# HAD-like hydrolase domain (Chloroflexota): minibinder design notes

Target, a haloacid dehalogenase domain protein hydrolase from Chloroflexota: MKRLVLWDVDGTLLSTDGIAANAMRTALRRLVGPEVQIERTSYAGKTDWQIVRESLPSIDEEAINCQLREFIALYVAELTAQREALIARSTVFAGVVEALQRLTDIAYQAPLTGNVAAAAKIKLECTGLLPWLDIEAGAYGDDHFDRLALPPIAVARATARYRHTFNHTDVVIIGDTPRDIACGKAFGARTVAVATGPFSLTELAAHQPDALLPDLRDTDAVLRAVLG

Starting binder, 89 residues: MSEEDRRRLYVALAGLAALLLPPEDAREFEREYREAGDDEDVEDLDLREFLSDDEYAVARTFYESLPPGLREKFLRGVAKLIRFRRRKQ

Modelled complex:
């Protein structure tokens, strides 16, 4: 039965070397002006919307929700302005292209990411990964504020797009954070954790993913992790 | 029902609503569902009569992904979602 492989982006496939984080900070400053305090927060595994909420704790949730569209426009505009830097400084992790290529004939592949959809597309374009991933079947940070809702959304899109019925056990979520493992488990999907982001093998193992890899370099190991 | 169980039910219905409804309507359904709480006065619906083949397949996938104790509540949520869509038409 053909699988649906849902890939996290940052820390799993690529790193933007801080460019996207800086672009988000710039967009937040433009959204709220010079007088509002913007708090530092960790980004790993969070949706862009959650990062915005945590960066602006002094602004009430209703006010932030009303400005979501404007924030997205500002952030996407800033990332677009940084396209040359994204191309020059972003890193595609070793083994990623080989894994995507080897899975092409045996799986549907789409992003599952906390990035807003337009930001994910820019990152994938600038790193040459867009040809391997079906962005129309993915789920993104502007689809829902709760990351746990993203797997159901991606499965619904993939079912309609591919005209294919997926059992929840045919869905594979690959990511580098405990949040990736948690959202996969909540859906009943197979979880593959990779230690290519900020979390160690030991930290990821504590969350009991179905498979755990040090990185994506060993393509046969990746295929075994996906296929179970 | 625990907070974790409520969240699982809510996100499954959100996923199905994303397929059945335009984004603005899906957000409205989610709000109504949260505010209404559990409602046992739900019309007995043959889901296959009201859902396309793809919609039914997704609903079945989400049903099977849920613990058995949440499945009946999920079906009541699907019936509420179908009635919501009919009101919008």
């Amino acid at each position: 039965m053909k699988r649906l492989v849902l890939w996290d982006v940052d820390g799993t496939l690529l790193s933007t070397d801080g460019i996207a984080a800086n672009a988000m900070r710039t967009a937040l400053r433009r959204l709220v002006g010079p007088e509002v305090q913007i708090e530092r927060t960790s980004y790993a595994g969070k949706t862009d919307w959650q990062i915005v909420r945590e960066s602006l704790p002094s602004i009430d949730e209703e006010a932030i929700n009303c400005q979501l569209r404007e924030f997205i426009a500002l952030y996407v505009a800033e990332l677009t302005a940084q396209r040359e830097a994204l191309i020059a400084r972003s890193t595609v992790f070793a083994g990623v292209v080989e894994a995507l290529q080897r899975l092409t004939d045996i799986a549907y592949q789409a992003p599952l990411t906390g990035n807003v959809a337009a930001a994910a597309k820019i990152k994938l374009e600038c790193t040459g990964l867009l040809p391997w991933l079906d962005i129309e079947a993915g789920a993104y940070g502007d689809d829902h504020f709760d990351r746990l809702a993203l797997p159901p959304i991606a499965v619904a899109r993939a079912t309609a797009r591919y005209r294919h019925t997926f059992n929840h056990t045919d869905v594979v979520i690959i990511g580098d954070t405990p949040r990736d493992i948690a959202c996969g488990k909540a859906f009943g999907a197979r979880t593959v954790a990779v230690a290519t982001g900020p979390f160690s093998l030991t930290e990821l193992a504590a969350h009991q993913p179905d498979a755990l890899l040090p990185d994506l370099r060993d393509t046969d190991a990746v295929l075994r992790a996906v296929l179970g | 029902m625990s907070e974790e169980d409520r969240r699982r039910l809510y996100v499954a219905l959100a996923g199905l609503a994303a397929l059945l409804l335009p984004p603005e309507d899906a957000r409205e359904f989610e709000r109504e569902y949260r505010e209404a709480g559990d409602d046992e006065d739900v019309e007995d619906l043959d889901l296959r009569e009201f859902l396309s083949d793809d919609e039914y397949a997704v609903a079945r996938t989400f049903y099977e992904s849920l613990p058995p104790g949440l499945r009946e509540k999920f079906l009541r949520g699907v019936a509420k979602l179908i009635r919501f869509r009919r009101r919008k038409q």

Every structure and every effect on binding described here was computed by a structure prediction model; none of it was measured.

## Step 1: V11L

The single change V11L, in the binder's helix 1, came out behind in the prediction, so the starting design remained the running best. Val11 had rested against the target's Leu148 and Ala149, and Leu11 kept both contacts. The differences lay nearby. Arg8 lost its side-chain hydrogen bond to the backbone of the target's Ala186, Tyr10 came away from His144, and Ala57 came away from Thr165, while Asp54 gained contact with Ala160. Those losses fit the weaker prediction, though the contacts do not show why one slightly larger aliphatic side chain would cause them.

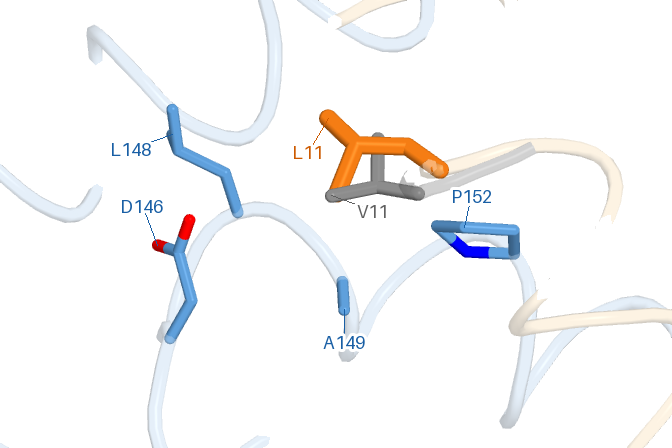
V11L with the target's Asp146, Leu148, Ala149 and Pro152; the old side chain is gray, the new one orange and the target's residues blue. Dashes in these pictures mark polar contacts in a single prediction; the discussion ignores those that don't recur across predictions.

## Step 2: A14M/D54F/F62M/E64P

This set, one change in helix 1 and three in helix 3, fell far behind in the prediction, and the running best was kept. The model could not place the variant reliably, so there are no new contacts to read. Before the changes, Asp54 paired with the target's Arg163 in a salt bridge and Phe62 filled a greasy patch of Pro152, Val155 and Phe187; Ala14 and Glu64 made only light contact, with His144 and His168. A likely contributor is Phe54, which has no charge to offer Arg163, but the four changes cannot be separated.

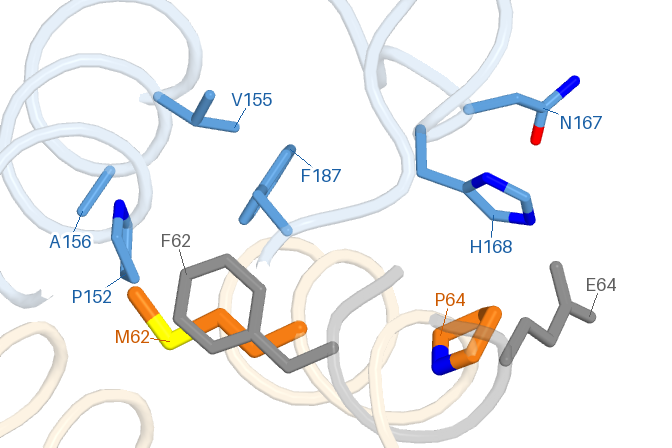
F62M and E64P with the target's Pro152, Val155, Ala156, Asn167, His168 and Phe187.

## Step 3: R7P/V11Y/A57T/V58L

Here the prediction put the variant far behind, and the running best did not change. Again no dependable placement came back. In the running best, Arg7 formed a salt bridge with the target's Asp146 and lay against Leu148, Val11 covered Leu148 and Ala149, Ala57 touched Thr165, and Val58 sat on Ala156 and Thr159. Proline fits poorly inside a helix and carries no charge for Asp146, so R7P probably hurt, but its share of the loss is unknown.

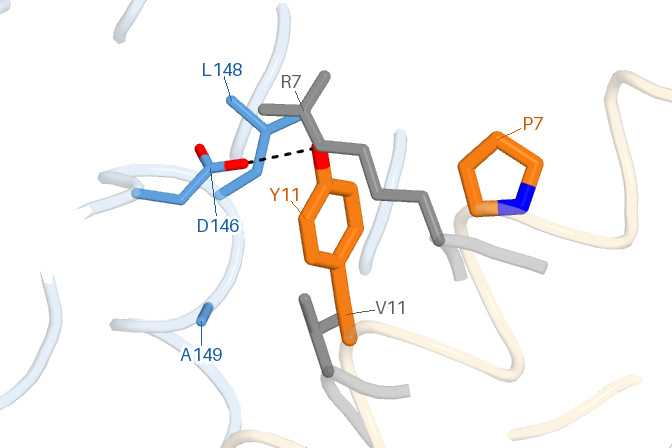
V11Y and R7P with the target's Asp146, Leu148 and Ala149.

## Step 4: V11L/F62I/S65G

The three changes together came out behind in the prediction, leaving the running best as it was. Leu11 touched the target's Asp146 and Leu148 but no longer Ala149. Ile62 held Pro152 and Phe187 but gave up Val155, and Gly65 kept only faint contact where Ser65 had sat against His168. Elsewhere, the salt bridge from Asp54 to Arg163 disappeared, as did the contacts of Arg7 with Leu148 and Tyr10 with His144. New contacts from Leu19 to Ala156 and Arg27 to Trp49, and a hydrogen bond from Arg8 to the backbone of Lys185, did not make up for this. The lost charge pair may have weighed most, although no single change can be blamed.

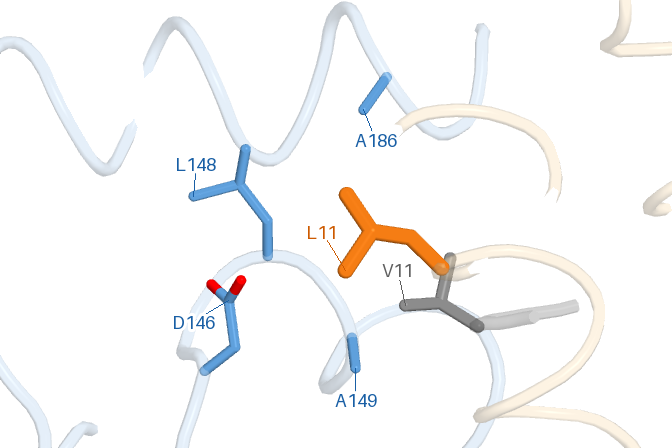
V11L with the target's Asp146, Leu148, Ala149 and Ala186.

## Step 5: R8Y/Y10N/D54H/E64N

In the prediction this group landed far behind, and the running best stood. The model gave no trustworthy position for the variant. Arg8 had hydrogen-bonded to the backbone of the target's Ala186, Tyr10 had leaned on His144, Asp54 had paired with Arg163, and Glu64 had brushed His168. Histidine lacks the firm negative charge of aspartate, so D54H plausibly cost the pairing with Arg163. How the loss divides among the four changes is not known.

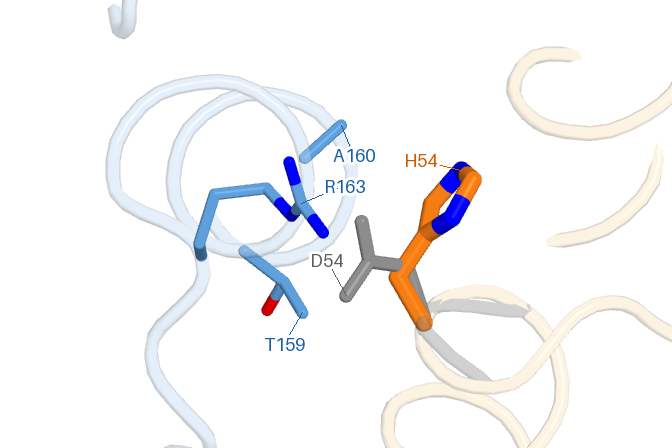
D54H, laid onto the earlier design's pose, with the target's Thr159, Ala160 and Arg163.

## Step 6: R7K

Swapping arginine for lysine at position 7 in helix 1 came out behind in the prediction, and the running best was retained. Lys7 kept the positive charge, and with it both the salt bridge to the target's Asp146 and the contact with Leu148. Around it, Leu19 gained Ala156 while Tyr10 lost His144. The contacts therefore offer only a thin explanation: keeping the charge was not enough, and the rest is unclear.

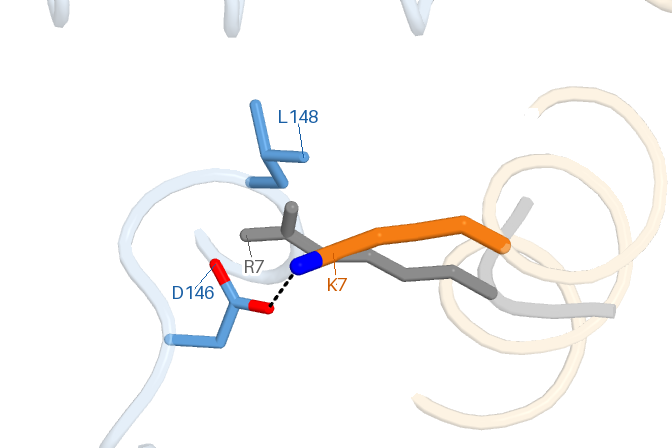
R7K with the target's Asp146 and Leu148.

## Step 7: E64N

This lone change in helix 3 came out ahead in the prediction and became the running best. Glu64 had made only slight contact with the target's His168. With Asn64 in place, the binder's backbone at this position formed a hydrogen bond to His168. Since that bond does not come from the new side chain, the contacts do not say how asparagine brought it about. The same change had been part of step 5; on its own it was favorable, which points suspicion there at the other three changes.

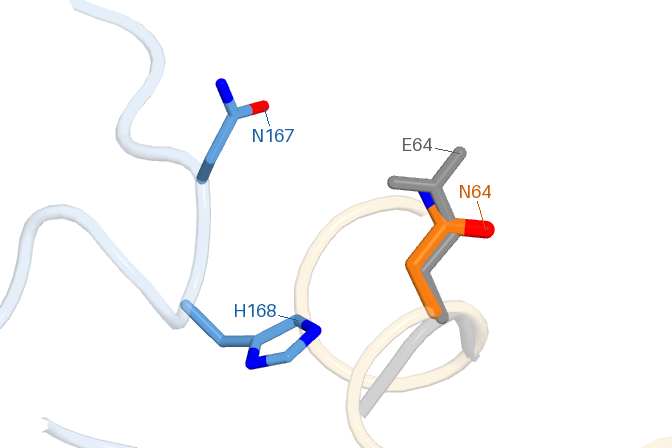
E64N with the target's Asn167 and His168.

## Step 8: R7E/V11E/A14F/S65N

The set dropped far behind in the prediction, so the running best, now carrying Asn64, was unchanged. No reliable placement was returned. Arg7 had paired with the target's Asp146, Val11 had covered Leu148 and Ala149, Ala14 had lightly met His144, Ala149 and Ile153, and Ser65 had sat on His168. Two new glutamates near Asp146 would put like charges close together, a probable source of repulsion, but A14F and S65N were changed too and cannot be cleared.

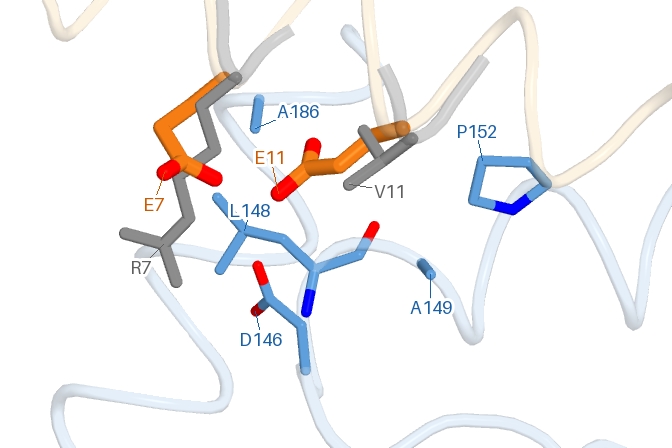
V11E and R7E, laid onto the earlier design's pose, with the target's Asp146, Leu148, Ala149, Pro152 and Ala186.

## Step 9: L19Y/E30S/D54Y

These changes, one in each of the first three helices, came out far behind in the prediction, and the running best held. The variant's pose could not be trusted. Leu19 had rested on the target's Ala156, Glu30 had hydrogen-bonded to His144, and Asp54 had both touched and paired with Arg163. Tyrosine is uncharged and cannot replace that salt bridge, which probably mattered, though the trial does not isolate it.

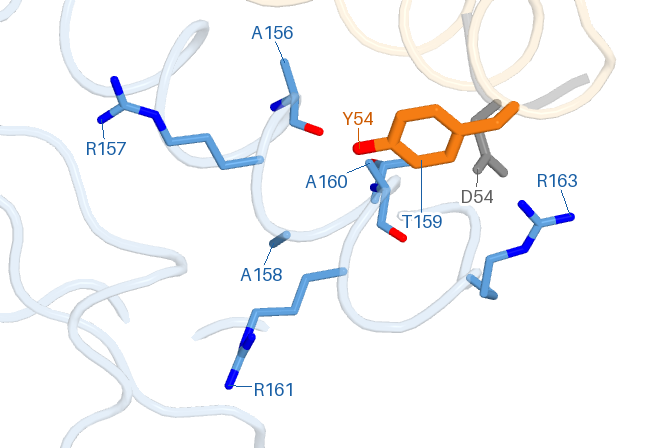
D54Y, laid onto the earlier design's pose, with the target's Ala156, Arg157, Ala158, Thr159, Ala160, Arg161 and Arg163.

## Step 10: T61L/N64L/S65F

All three changes sit in helix 3, and together they left the design far behind in the prediction; the running best was kept. The model again failed to settle on a placement. Thr61 had used its side chain to hydrogen-bond to the backbone of the target's Phe166 while touching His168, the backbone at Asn64 had bonded to His168, and Ser65 had sat against that same histidine. Leucine at 61 cannot make a side-chain hydrogen bond, so polarity may be part of the answer, but the changes were not tested apart.

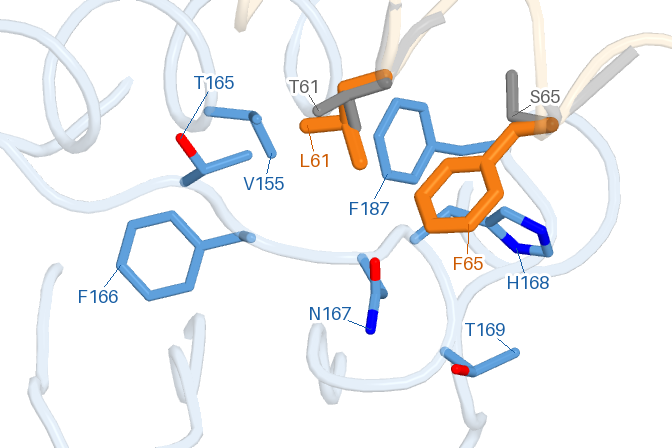
T61L and S65F, laid onto the earlier design's pose, with the target's Val155, Thr165, Phe166, Asn167, His168, Thr169 and Phe187.

## Step 11: D5E/V11F/A14V/K80R

The four changes came out ahead in the prediction and were carried forward as the running best. Phe11 kept the target's Leu148 and Ala149 and added Asp146. Val14 made the same light contacts as Ala14, with His144, Ala149 and Ile153. Positions 5 and 80, in helices 1 and 4, had no steady contact with the target before or after. Asp54 gained Ala160, while Arg7 lost Leu148. The larger aromatic side chain at 11 is the most visible candidate for the gain, but the set does not prove it.

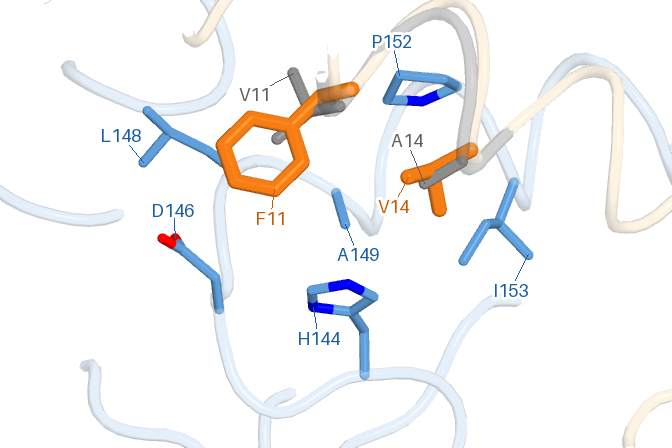
V11F and A14V with the target's His144, Asp146, Leu148, Ala149, Pro152 and Ile153.

## Step 12: F62L

Tested alone in helix 3, F62L came out behind in the prediction, and the running best stayed put. Phe62 had spanned the target's Pro152, Val155 and Phe187; Leu62 still reached Pro152 and Phe187 but not Val155. Arg8 also lost its contact with Ala186. The smaller, non-aromatic side chain probably covered less of this greasy patch.

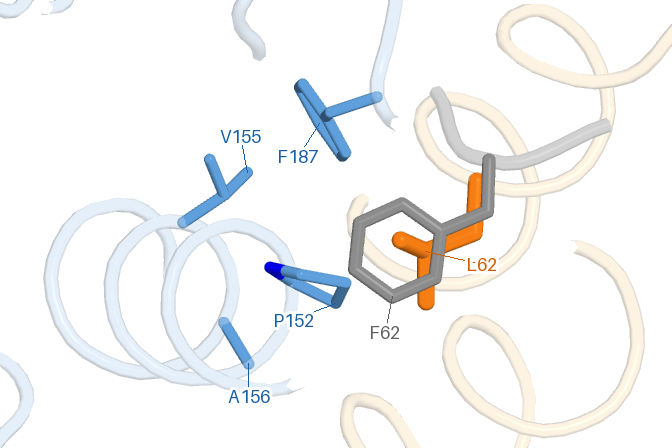
F62L with the target's Pro152, Val155, Ala156 and Phe187.

## Step 13: Y10R/V58A/F62L

This combination came out ahead in the prediction and became the running best. Leu62 now touched only the target's Pro152. Ala58 kept Val58's contacts with Ala156 and Thr159, and Arg10 had no steady contact, where Tyr10 had only grazed His144. Elsewhere, Glu24 formed a salt bridge with Arg69, Arg8 hydrogen-bonded to the backbone of Phe187, and Leu19 reached Ala160. Against that, Arg7 lost its salt bridge with Asp146, Arg8 its contact with Ala186, and Ala57 its contact with Thr165. Because F62L alone had been unfavorable in step 12, the benefit seems to depend on its companions; which of them matters is unresolved.

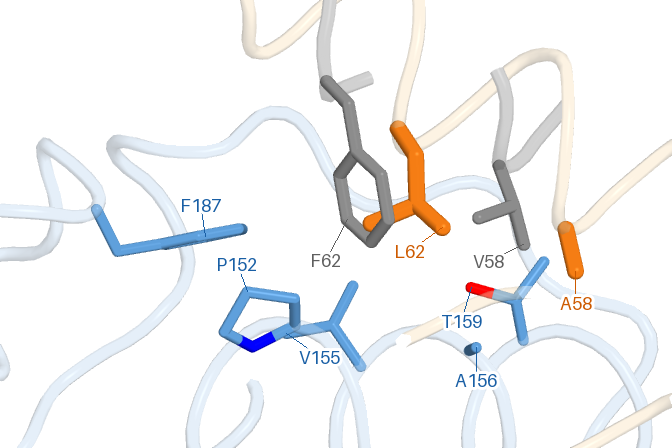
F62L and V58A with the target's Pro152, Val155, Ala156, Thr159 and Phe187.

## Step 14: E30K/A58S/L62I

The prediction placed this set far behind, and the running best remained. No credible pose emerged. Glu30, in helix 2, had hydrogen-bonded to the target's His144 and lain against it, Ala58 had sat on Ala156 and Thr159, and Leu62 had touched Pro152. Lysine reverses the charge beside His144, a plausible cause of trouble, though A58S and L62I may have contributed.

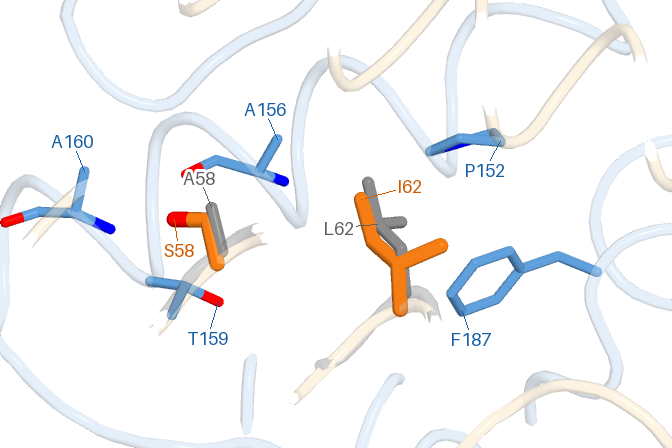
A58S and L62I, laid onto the earlier design's pose, with the target's Pro152, Ala156, Thr159, Ala160 and Phe187.

## Step 15: V14I/A18I/E30A

These three changes came out far behind in the prediction, so none was kept. This time the new contacts could be read. Ile14 shifted from the target's Ile153 to His144, and Ile18 held Ile153 while also meeting Asp143. Ala30 lost all steady contact with the target, and Arg27 came off Trp49. Alanine cannot replace glutamate's hydrogen bond to His144, which may explain part of the drop; the bulkier isoleucines are not excluded.

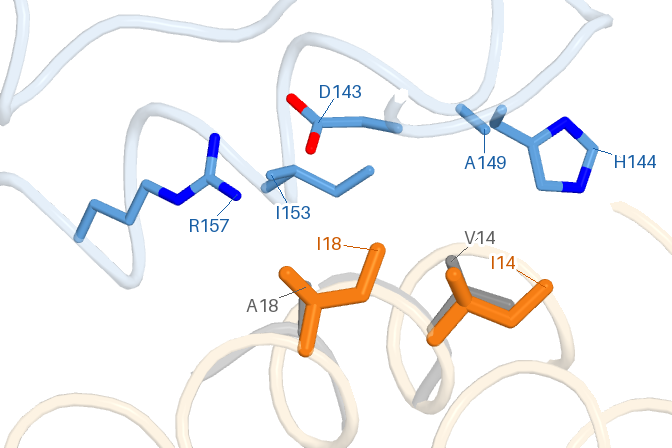
A18I and V14I with the target's Asp143, His144, Ala149, Ile153 and Arg157.

## Step 16: F11I

Replacing Phe11 alone came out behind in the prediction, and the running best kept its phenylalanine. Phe11 had touched the target's His144, Asp146, Leu148 and Ala149. Ile11 held the last two and picked up Pro152, but lost His144 and Asp146. Arg8 also lost its hydrogen bond to the backbone of Phe187, and Asp54 its packing against Arg163. The likely reason is that isoleucine lacks the broad aromatic ring that spanned this surface.

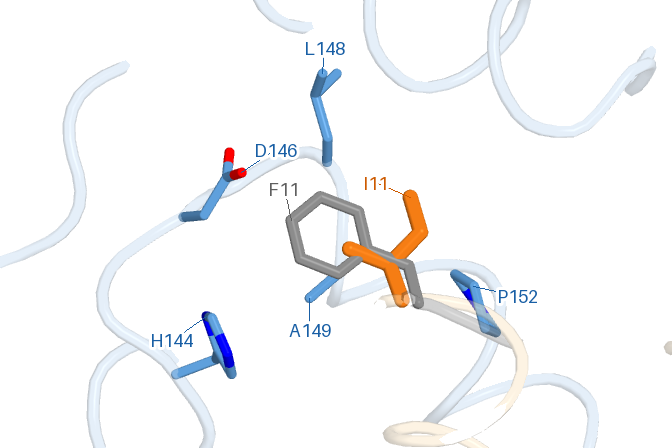
F11I with the target's His144, Asp146, Leu148, Ala149 and Pro152.

## Step 17: A12L

This helix 1 change came out level with the running best in the prediction, and was not carried forward. Ala12 had scarcely met the target's Pro152, whereas Leu12 made firm contact with Pro152 and Phe187, and Leu62 gained Phe187 as well. In exchange, Arg8 lost its hydrogen bond to the backbone of Phe187 and Asp54 its packing against Arg163. The added greasy contact was probably offset by these polar losses.

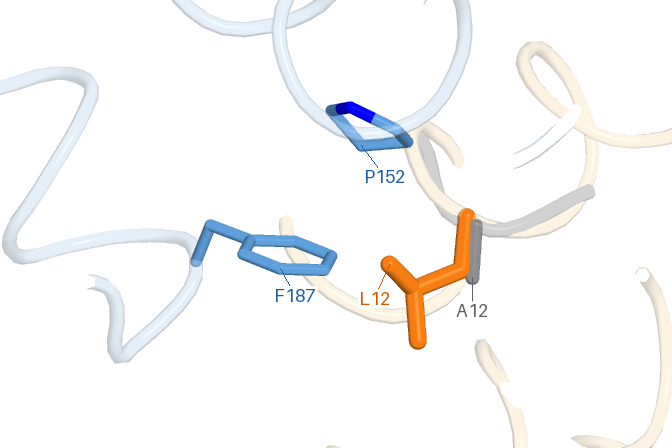
A12L with the target's Pro152 and Phe187.

## Step 18: L16F/D54E/L62F

The three changes came out far behind in the prediction, and the running best was unchanged. Phe62 gained the target's Ala156 and Phe187 while keeping Pro152, and Glu54 preserved the salt bridge with Arg163 but lost Ala160. Phe16 had no steady contact, where Leu16 had lightly touched Ala156. Arg8 lost its hydrogen bond to the backbone of Phe187, Glu24 its salt bridge with Arg69, and Ala58 its contact with Ala156. The lost polar links may outweigh the larger greasy contact at 62, but the culprit among the three is not identified.

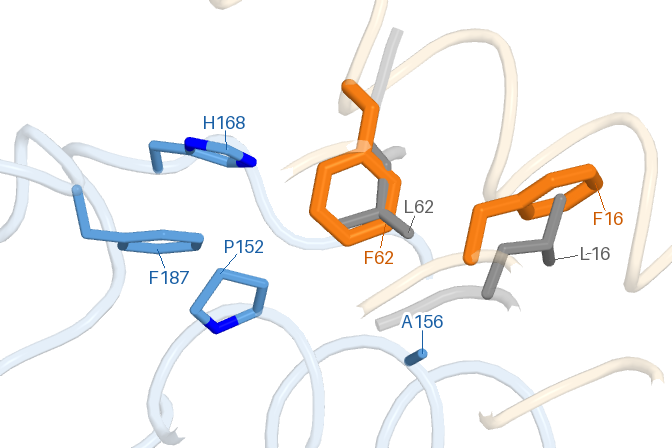
L62F and L16F with the target's Pro152, Ala156, His168 and Phe187.

## The best design

The overall best is the design from step 13, predicted to be far better than the start. It combines E64N, D5E/V11F/A14V/K80R and Y10R/V58A/F62L.

Best design: MSEEERRRLRFALVGLAALLLPPEDAREFEREYREAGDDEDVEDLDLREFLSDDEYAAARTLYNSLPPGLREKFLRGVARLIRFRRRKQ

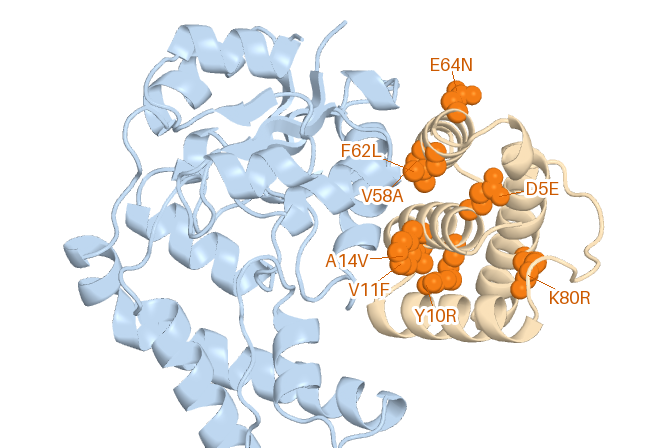
The whole complex, with the target pale blue, the binder pale orange and the side chains that differ from the start shown as orange spheres.

## What this target wants from a binder

The predictions favor a greasy face on helix 1. Position 11 suits phenylalanine, which spans the target's His144, Asp146, Leu148 and Ala149; leucine and isoleucine each fared worse when tested alone. Val14 and Ala18 meet Ile153, and enlarging both went badly, though alongside the loss of Glu30. Position 12 tolerates alanine or leucine equally.

On helix 3, position 62 needs a greasy side chain for Pro152, but its best form depends on its neighbors: leucine was worse than phenylalanine alone, yet part of a favorable set with Ala58 and Arg10. Ala58 is small and still covers Ala156 and Thr159. Asparagine at 64 was favorable by itself.

The polar positions need matching charge. An acid at 54 faces Arg163, and Glu30 meets His144; every set that removed either acid's charge fell far behind, though never as a single change. Glu24 pairs with Arg69, and Arg27 reaches Trp49 and the backbone of Asp142; neither was varied. Arg7 is less clear, since lysine was worse there, yet the best design lacks its salt bridge with Asp146.

The predictions advise against losing the acids at 54 and 30, placing negative charge near Asp146, putting proline within the helices, and trading polar links for extra greasy bulk. Most of these warnings come from combined changes, so they are best held as tendencies.